# Fitting a helical minibinder to ribosomal protein uS8

A protein surface that mixes oily side chains with polar loops poses a chemical problem: a binder must cover the hydrophobic groups without stripping water from polar atoms and leaving them unpaired. The site studied here, on the bacterial small ribosomal subunit protein uS8, was such a surface, and its partner was a helical minibinder of 87 residues.

Target sequence: MAFIIDPIADMLTRIKNAVKRKHKNVAFPYSNIKERILEIMAKEGFIVGYTIEGNGVEKTLVVELKYKGSTSAIFDLKRVSKPSLRVYVSANEVPNVLNGFGLAIISTSKGLLTDKQARKENIGGEVIAYIW

Starting binder sequence: SYHFENLNEKETQVILNEIKRRIEKARVEEESEEVVEMLAALLPFMTRSQLKEILAFARRIIKQNGGAEYLIPIRVFADKLEDTLNQ

The predicted pose of the binder on its target:
Amino acid sequence: MAFIIDPIADMLTRIKNAVKRKHKNVAFPYSNIKERILEIMAKEGFIVGYTIEGNGVEKTLVVELKYKGSTSAIFDLKRVSKPSLRVYVSANEVPNVLNGFGLAIISTSKGLLTDKQARKENIGGEVIAYIW
Amino acid sequence: SYHFENLNEKETQVILNEIKRRIEKARVEEESEEVVEMLAALLPFMTRSQLKEILAFARRIIKQNGGAEYLIPIRVFADKLEDTLNQ
């Protein structure tokens, strides 16, 4: 089994590649943080949804990608905070991502929130990713 | 794929002008998809004024070409941009 240094970046890259190739689905190994990100993406309309398949160490997340015609609901994804360089913001520094075109996923003491939710809760955290 | 870093407004405008030129010259869907990739990568550096500029430009070109199918990727991007700017 290969070691993945940044599993979040790996997931985002796999999604980006699947979107570019116009695949219906993309799959990758399960983790709690990946599922939390996908819940936000589904709720915000970037993906149709996801399922969990298999059990134990072989659990996988299977994401159903969302398109309008042949055009993906996802235009781009960017890993912001990396293991080699973490990025944190205070409550008043939470970005308004792309003038509202996209969102940021912020890891807070209350769990993963969007930039809009983090501002509403007046809470900061680690900037995980931008999605637009 | 496109990756931009640390662009100021002037540098952003130069790239935006090139995007406009590519919209005018696009004749197949793959060229339109590439334009959308450039726009998506440029978005973090664009001001609200620049967003309005590209929306108006894209709408004009799409209309001038009768909403041709190969421009659909640009239209989809423009639709989301318009929704965003009307918020």

Nothing here was measured: the structures were predicted, and every outcome was computed from them. Each design was compared with the parent sequence, meaning the best design up to that point.

In the starting model, binder helices 2 and 4 lay against a hydrophobic patch formed by the target's Phe75, Leu98, Phe101 and Trp132, while helix 3 reached target Asn99.

## Helix 4 and the target's phenylalanines

The double mutation I72N/D83R, in helix 4, scored above the starting sequence. Neither position held a steady contact with the target before or after, so the contacts did not explain the gain, and neither mutation could be credited alone. Both were carried forward in the parent sequence.

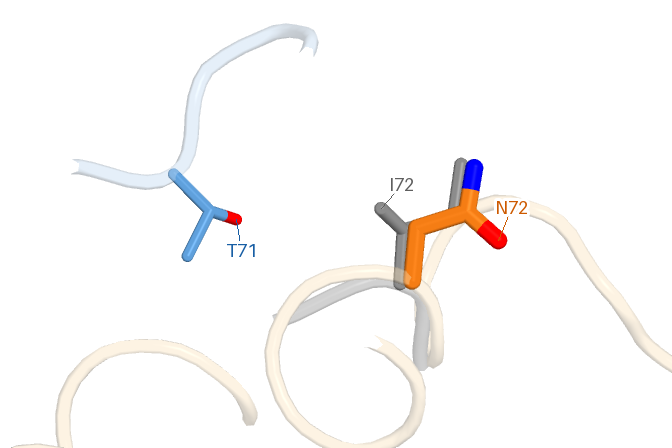
I72N is shown with target Thr71, with the old side chain in gray, the new one in orange and the target residue in blue. Here and below, any dashes link polar atoms that lie close in one sampled model; the text counts only contacts that most of the models share.

With K80L, also in helix 4, predicted affinity was far lower. Binder Lys80 had rested against target Phe75 and Phe101 and hydrogen-bonded to the Phe101 backbone. Leucine kept hydrophobic bulk but had less reach and no side-chain donor, a plausible reason why the variant could not be placed confidently on the target. The mutation was dropped.

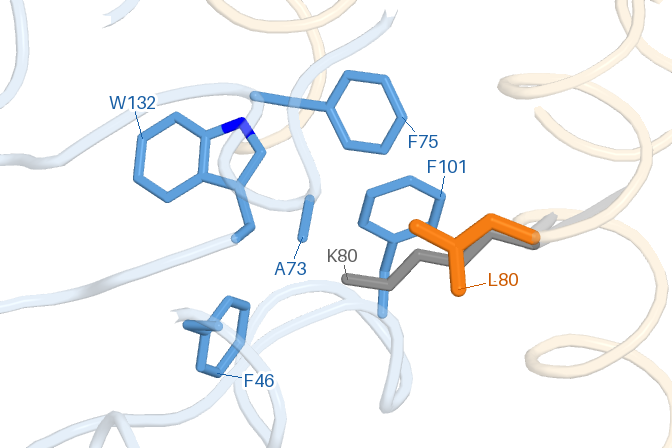
K80L is laid onto the earlier design's pose, among target Phe46, Ala73, Phe75, Phe101 and Trp132.

F77M, one helical turn away, scored far below the parent sequence and was set aside. Binder Phe77 had nestled against target Phe75 and Phe101, whereas the methionine variant gave no reliable complex. A flexible hydrophobic chain was apparently a poor substitute for a flat, rigid ring among these aromatic neighbors.

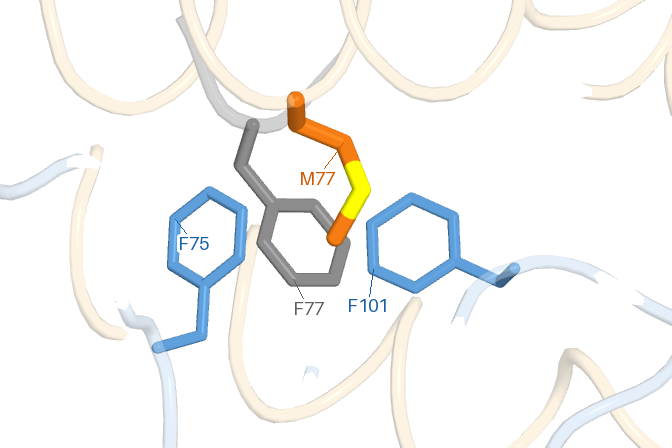
F77M is shown with target Phe75 and Phe101.

With K80R, predicted affinity was higher, and this design became the parent sequence. Binder Arg80 kept lysine's contacts, reached target Phe46 and added a hydrogen bond to the backbone of target Ala73. Its flat guanidinium group, rich in donors, probably suited a spot lined by both rings and backbone carbonyls.

Contacts also shifted elsewhere. The backbones of binder Leu43 and Met46 bonded to target Asn99, and binder Pro73 met target Thr71. Meanwhile, binder Ala40 lost its packing against target Phe75 and its backbone bond to Trp132, and binder Pro44 left that tryptophan.

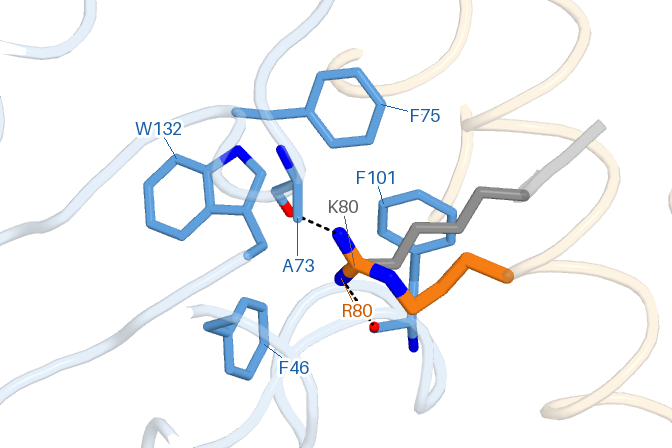
K80R is shown among target Phe46, Ala73, Phe75, Phe101 and Trp132.

## Around target Phe101 and Trp132

L43Y/L51M, in helices 2 and 3, scored below the parent sequence and was not kept. Like the leucine before it, binder Tyr43 touched target Leu98 and Phe101, and it also reached Trp132 and hydrogen-bonded to the Leu98 backbone. Binder position 51 only grazed target Asn99 with either side chain.

The earlier contacts of binder Ala40 and Pro44 returned, but the backbone bonds to target Asn99 disappeared, as did the packing of binder Pro73 and Arg75 against target Thr71 and Lys68, respectively. The larger ring may have shifted the binder, buying local contacts at a cost elsewhere, although the paired mutations left this uncertain.

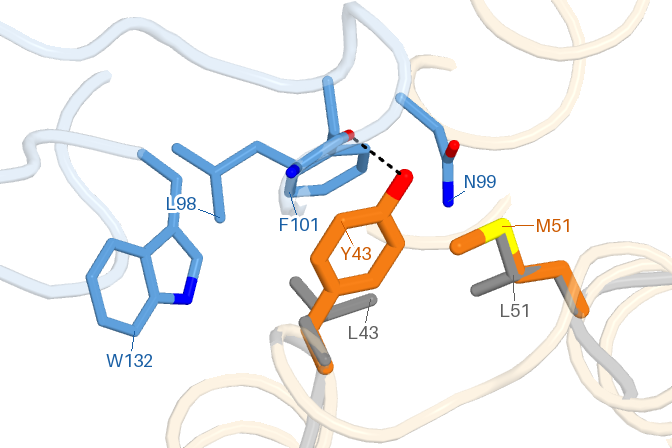
L43Y/L51M is shown with the old binder laid onto the new pose, beside target Leu98, Asn99, Phe101 and Trp132.

A40H, in helix 2, gave higher predicted affinity and joined the parent sequence. Binder Ala40 had only brushed target Leu98 and Trp132, whereas His40 lay against Phe75, Phe101 and Trp132, suggesting that its ring filled space that the methyl group had left open.

Helix 4 adjusted too. Binder Arg80 exchanged its bond to the backbone of target Ala73 for one to the Glu44 backbone, which binder Arg83 also engaged. Binder Leu81 gained contact with target Phe101, while binder Pro73 and Val76 parted from target Thr71 and Phe75, respectively.

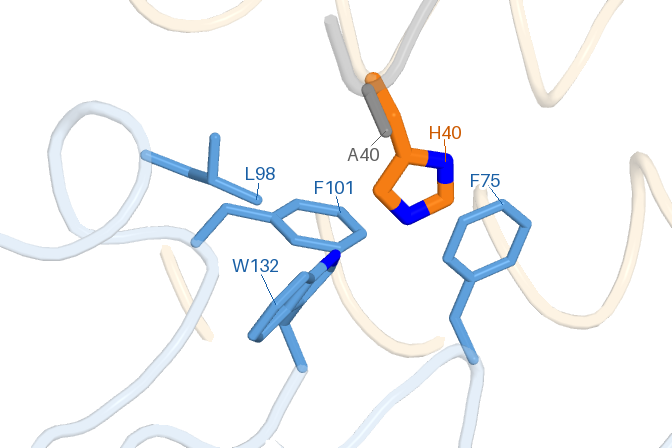
A40H is shown with target Phe75, Leu98, Phe101 and Trp132.

The R80A design scored far below the parent sequence and was discarded. Alanine's methyl group could hardly reproduce arginine's packing against target Phe46 and Phe101, and it could not bond to the Glu44 backbone. No dependable binding arrangement emerged.

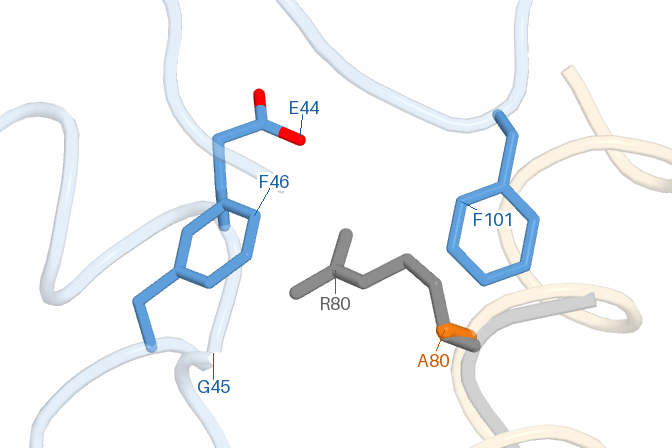
R80A is shown with target Glu44, Gly45, Phe46 and Phe101.

For R80F, predicted affinity was far lower, so arginine stayed. The binder again lacked a well-defined placement, even though a ring might have seemed a natural partner for the target's phenylalanines. Taken with the leucine and alanine results, this suggested that binder position 80 needed a long side chain ending in a positively charged hydrogen-bond donor.

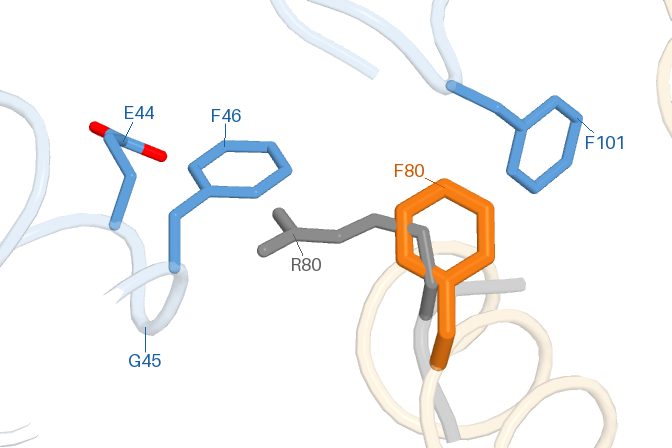
R80F is shown with target Glu44, Gly45, Phe46 and Phe101.

## The flanking loops and the hydrophobic patch

E29R/L51M, in helices 2 and 3, scored above the parent sequence, and both mutations were retained. Binder Glu29 had hydrogen-bonded to target Ser70, and Arg29 bonded to both Ser70 and Thr71, as suited a long side chain offering donors to neighboring hydroxyls. Binder Met51 settled against target Asn99, which leucine had scarcely reached. Either change, or the renewed contact between binder Val76 and target Phe75, could have contributed.

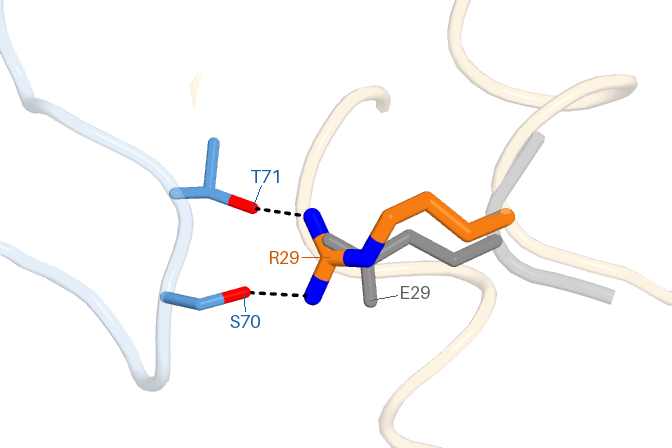
E29R is shown with target Ser70 and Thr71.

The helix 4 pair V76R/F77R had far lower predicted affinity and was dropped. Binder Val76 had lain against target Thr71 and Phe75, and binder Phe77 against target Phe75 and Phe101. The variant yielded no trustworthy complex, perhaps because burying charges against this hydrophobic surface was too costly. The share due to each arginine was unknown.

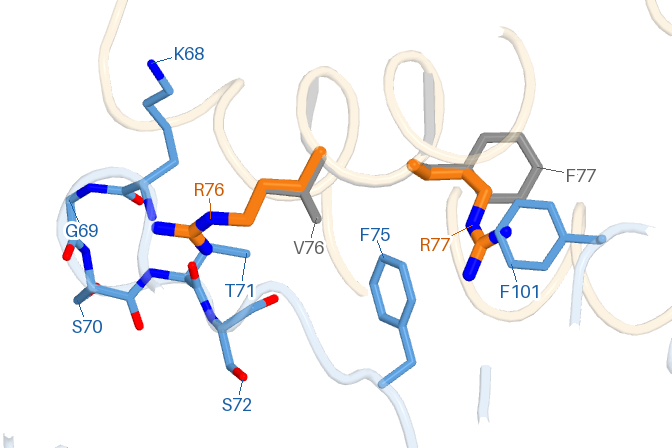
V76R/F77R is laid onto the earlier design's pose, beside target Lys68 through Ser72, Phe75 and Phe101.

L43Y/N72M, in helices 2 and 4, scored far below the parent sequence, which remained unchanged. In the parent, binder Leu43 touched target Leu98 and Phe101, and binder Asn72 had by then come to rest against target Lys68 and bond to its backbone. The variant's position on the target was unresolved. Methionine lacked asparagine's donor and tyrosine may have crowded the patch, but their effects could not be separated.

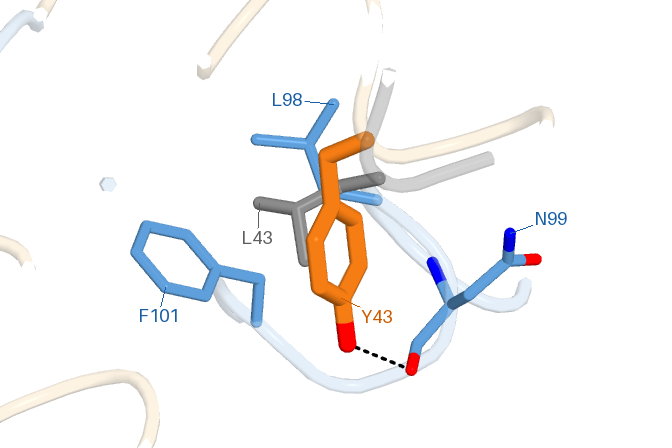
L43Y is shown with target Leu98, Asn99 and Phe101.

After V36F, in helix 2, predicted affinity was far lower, and valine was kept. Binder Phe36 still touched target Phe75, but binder Val76 lost its contact with that ring, and binder His40 lost target Trp132. The added bulk seemed to hold neighboring side chains away from the surface.

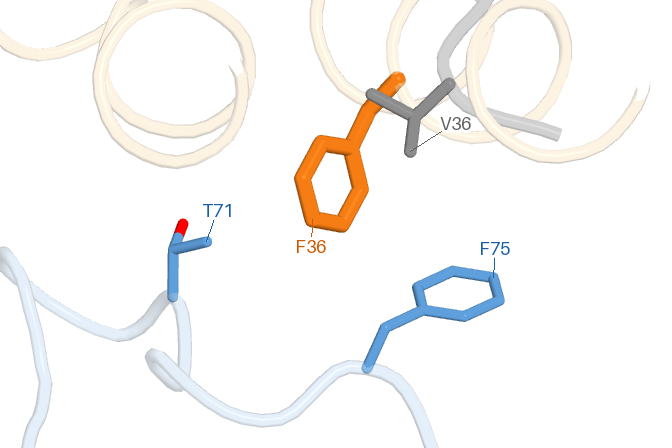
V36F is shown with target Thr71 and Phe75.

H40K scored far below the parent sequence and went no further. Where histidine had fitted against the target's aromatic cluster, binder Lys40 merely skimmed target Phe75, Leu98 and Trp132, and binder Leu43 also came away from Leu98. The earlier gain over alanine therefore probably reflected a compact ring more than size alone.

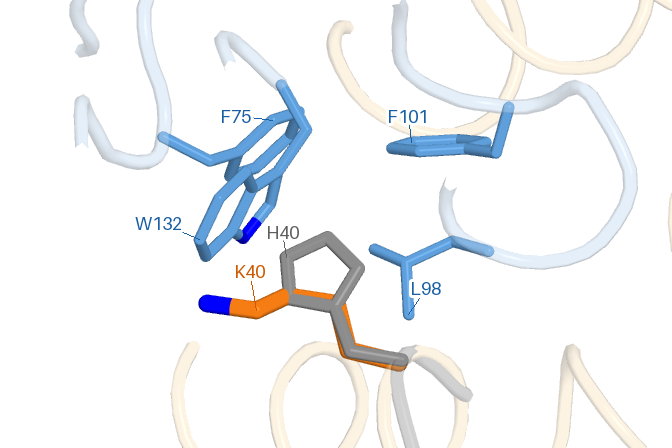
H40K is shown with target Phe75, Leu98, Phe101 and Trp132.

## The rim at target Lys68, Asn99 and Lys116

R75D, in helix 4, gave higher predicted affinity and was carried forward. Binder Arg75 had lain against target Lys68, bringing like charges together. Asp75 kept the contact and formed a salt bridge, so the gain plausibly came from replacing repulsion with attraction.

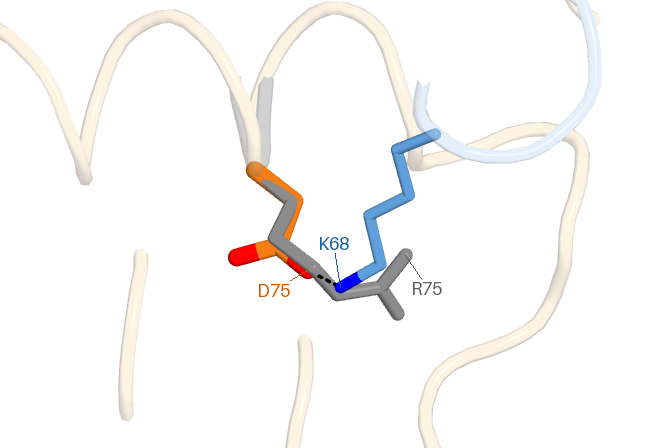
R75D is shown with target Lys68.

N72D, a turn earlier in the helix, scored about level with the parent sequence and was not adopted. Binder Asp72 still touched target Lys68 but lost asparagine's hydrogen bond to its backbone. A negative charge near the lysine may have offset the missing donor.

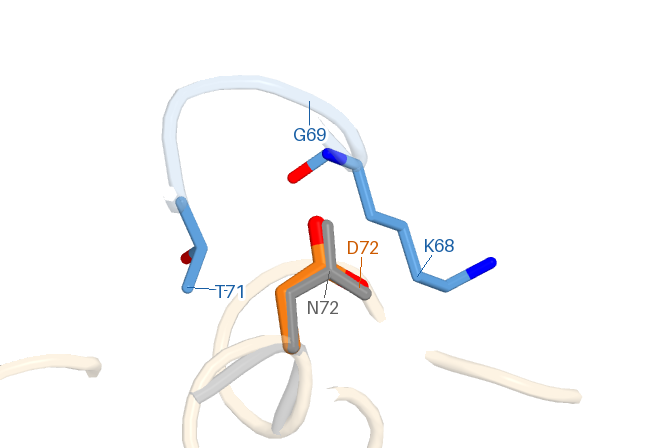
N72D is shown with target Lys68, Gly69 and Thr71.

With M51N/Q87Y, in helix 3 and at the binder's C-terminus, predicted affinity was lower, and neither mutation was kept. The shorter Asn51 lost methionine's steady contact with target Asn99, while binder Tyr87 leaned on target Lys116 as glutamine had. The lost packing was a possible cause, though the tyrosine could not be excluded.

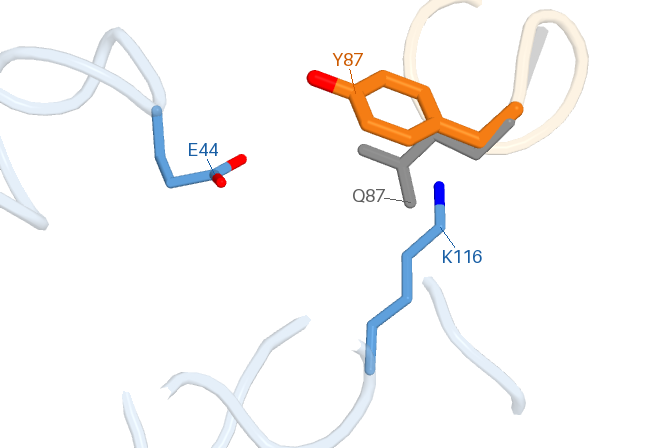
Q87Y is shown with target Glu44 and Lys116.

## The interface as a whole

The best design overall carried E29R/A40H/L51M/I72N/R75D/K80R/D83R. It scored far above the starting sequence, and its interface was predicted with confidence.

Final binder sequence: SYHFENLNEKETQVILNEIKRRIEKARVREESEEVVEMLHALLPFMTRSQMKEILAFARRIIKQNGGAEYLNPIDVFADRLERTLNQ

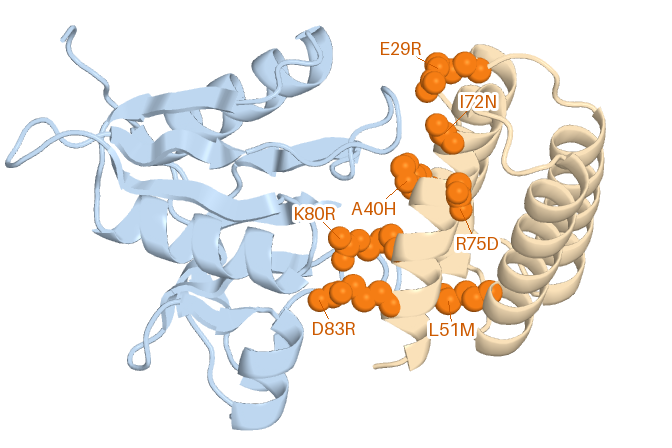
The whole final complex is shown with the target in pale blue, the binder in pale orange and the side chains that differ from the start as orange spheres.

The predictions favored a closely fitted core over target Phe75, Leu98, Phe101 and Trp132. On the binder, that meant a small hydrophobic Val36, a compact ring at His40, an aliphatic Leu43, and Val76 beside an aromatic Phe77. Position 80 did best with arginine, which combined packing against rings with hydrogen bonding to the target backbone.

At the rim, they favored a negative charge at binder position 75, facing target Lys68, and accepted either asparagine or aspartate at 72. Binder Arg29 near target Ser70 and Thr71, binder Met51 against target Asn99, and binder Arg83 in a salt bridge with target Glu44 also belonged to the best model, though none was tested alone.

The changes to avoid in the binder, by these predictions, were a bulky ring at 36, lysine at 40, loss of the ring at 77 and a nonpolar side chain at 80. Tyrosine at 43, methionine at 72, arginine at 76 and the M51N/Q87Y combination were also suspect, on the weaker evidence of paired mutations.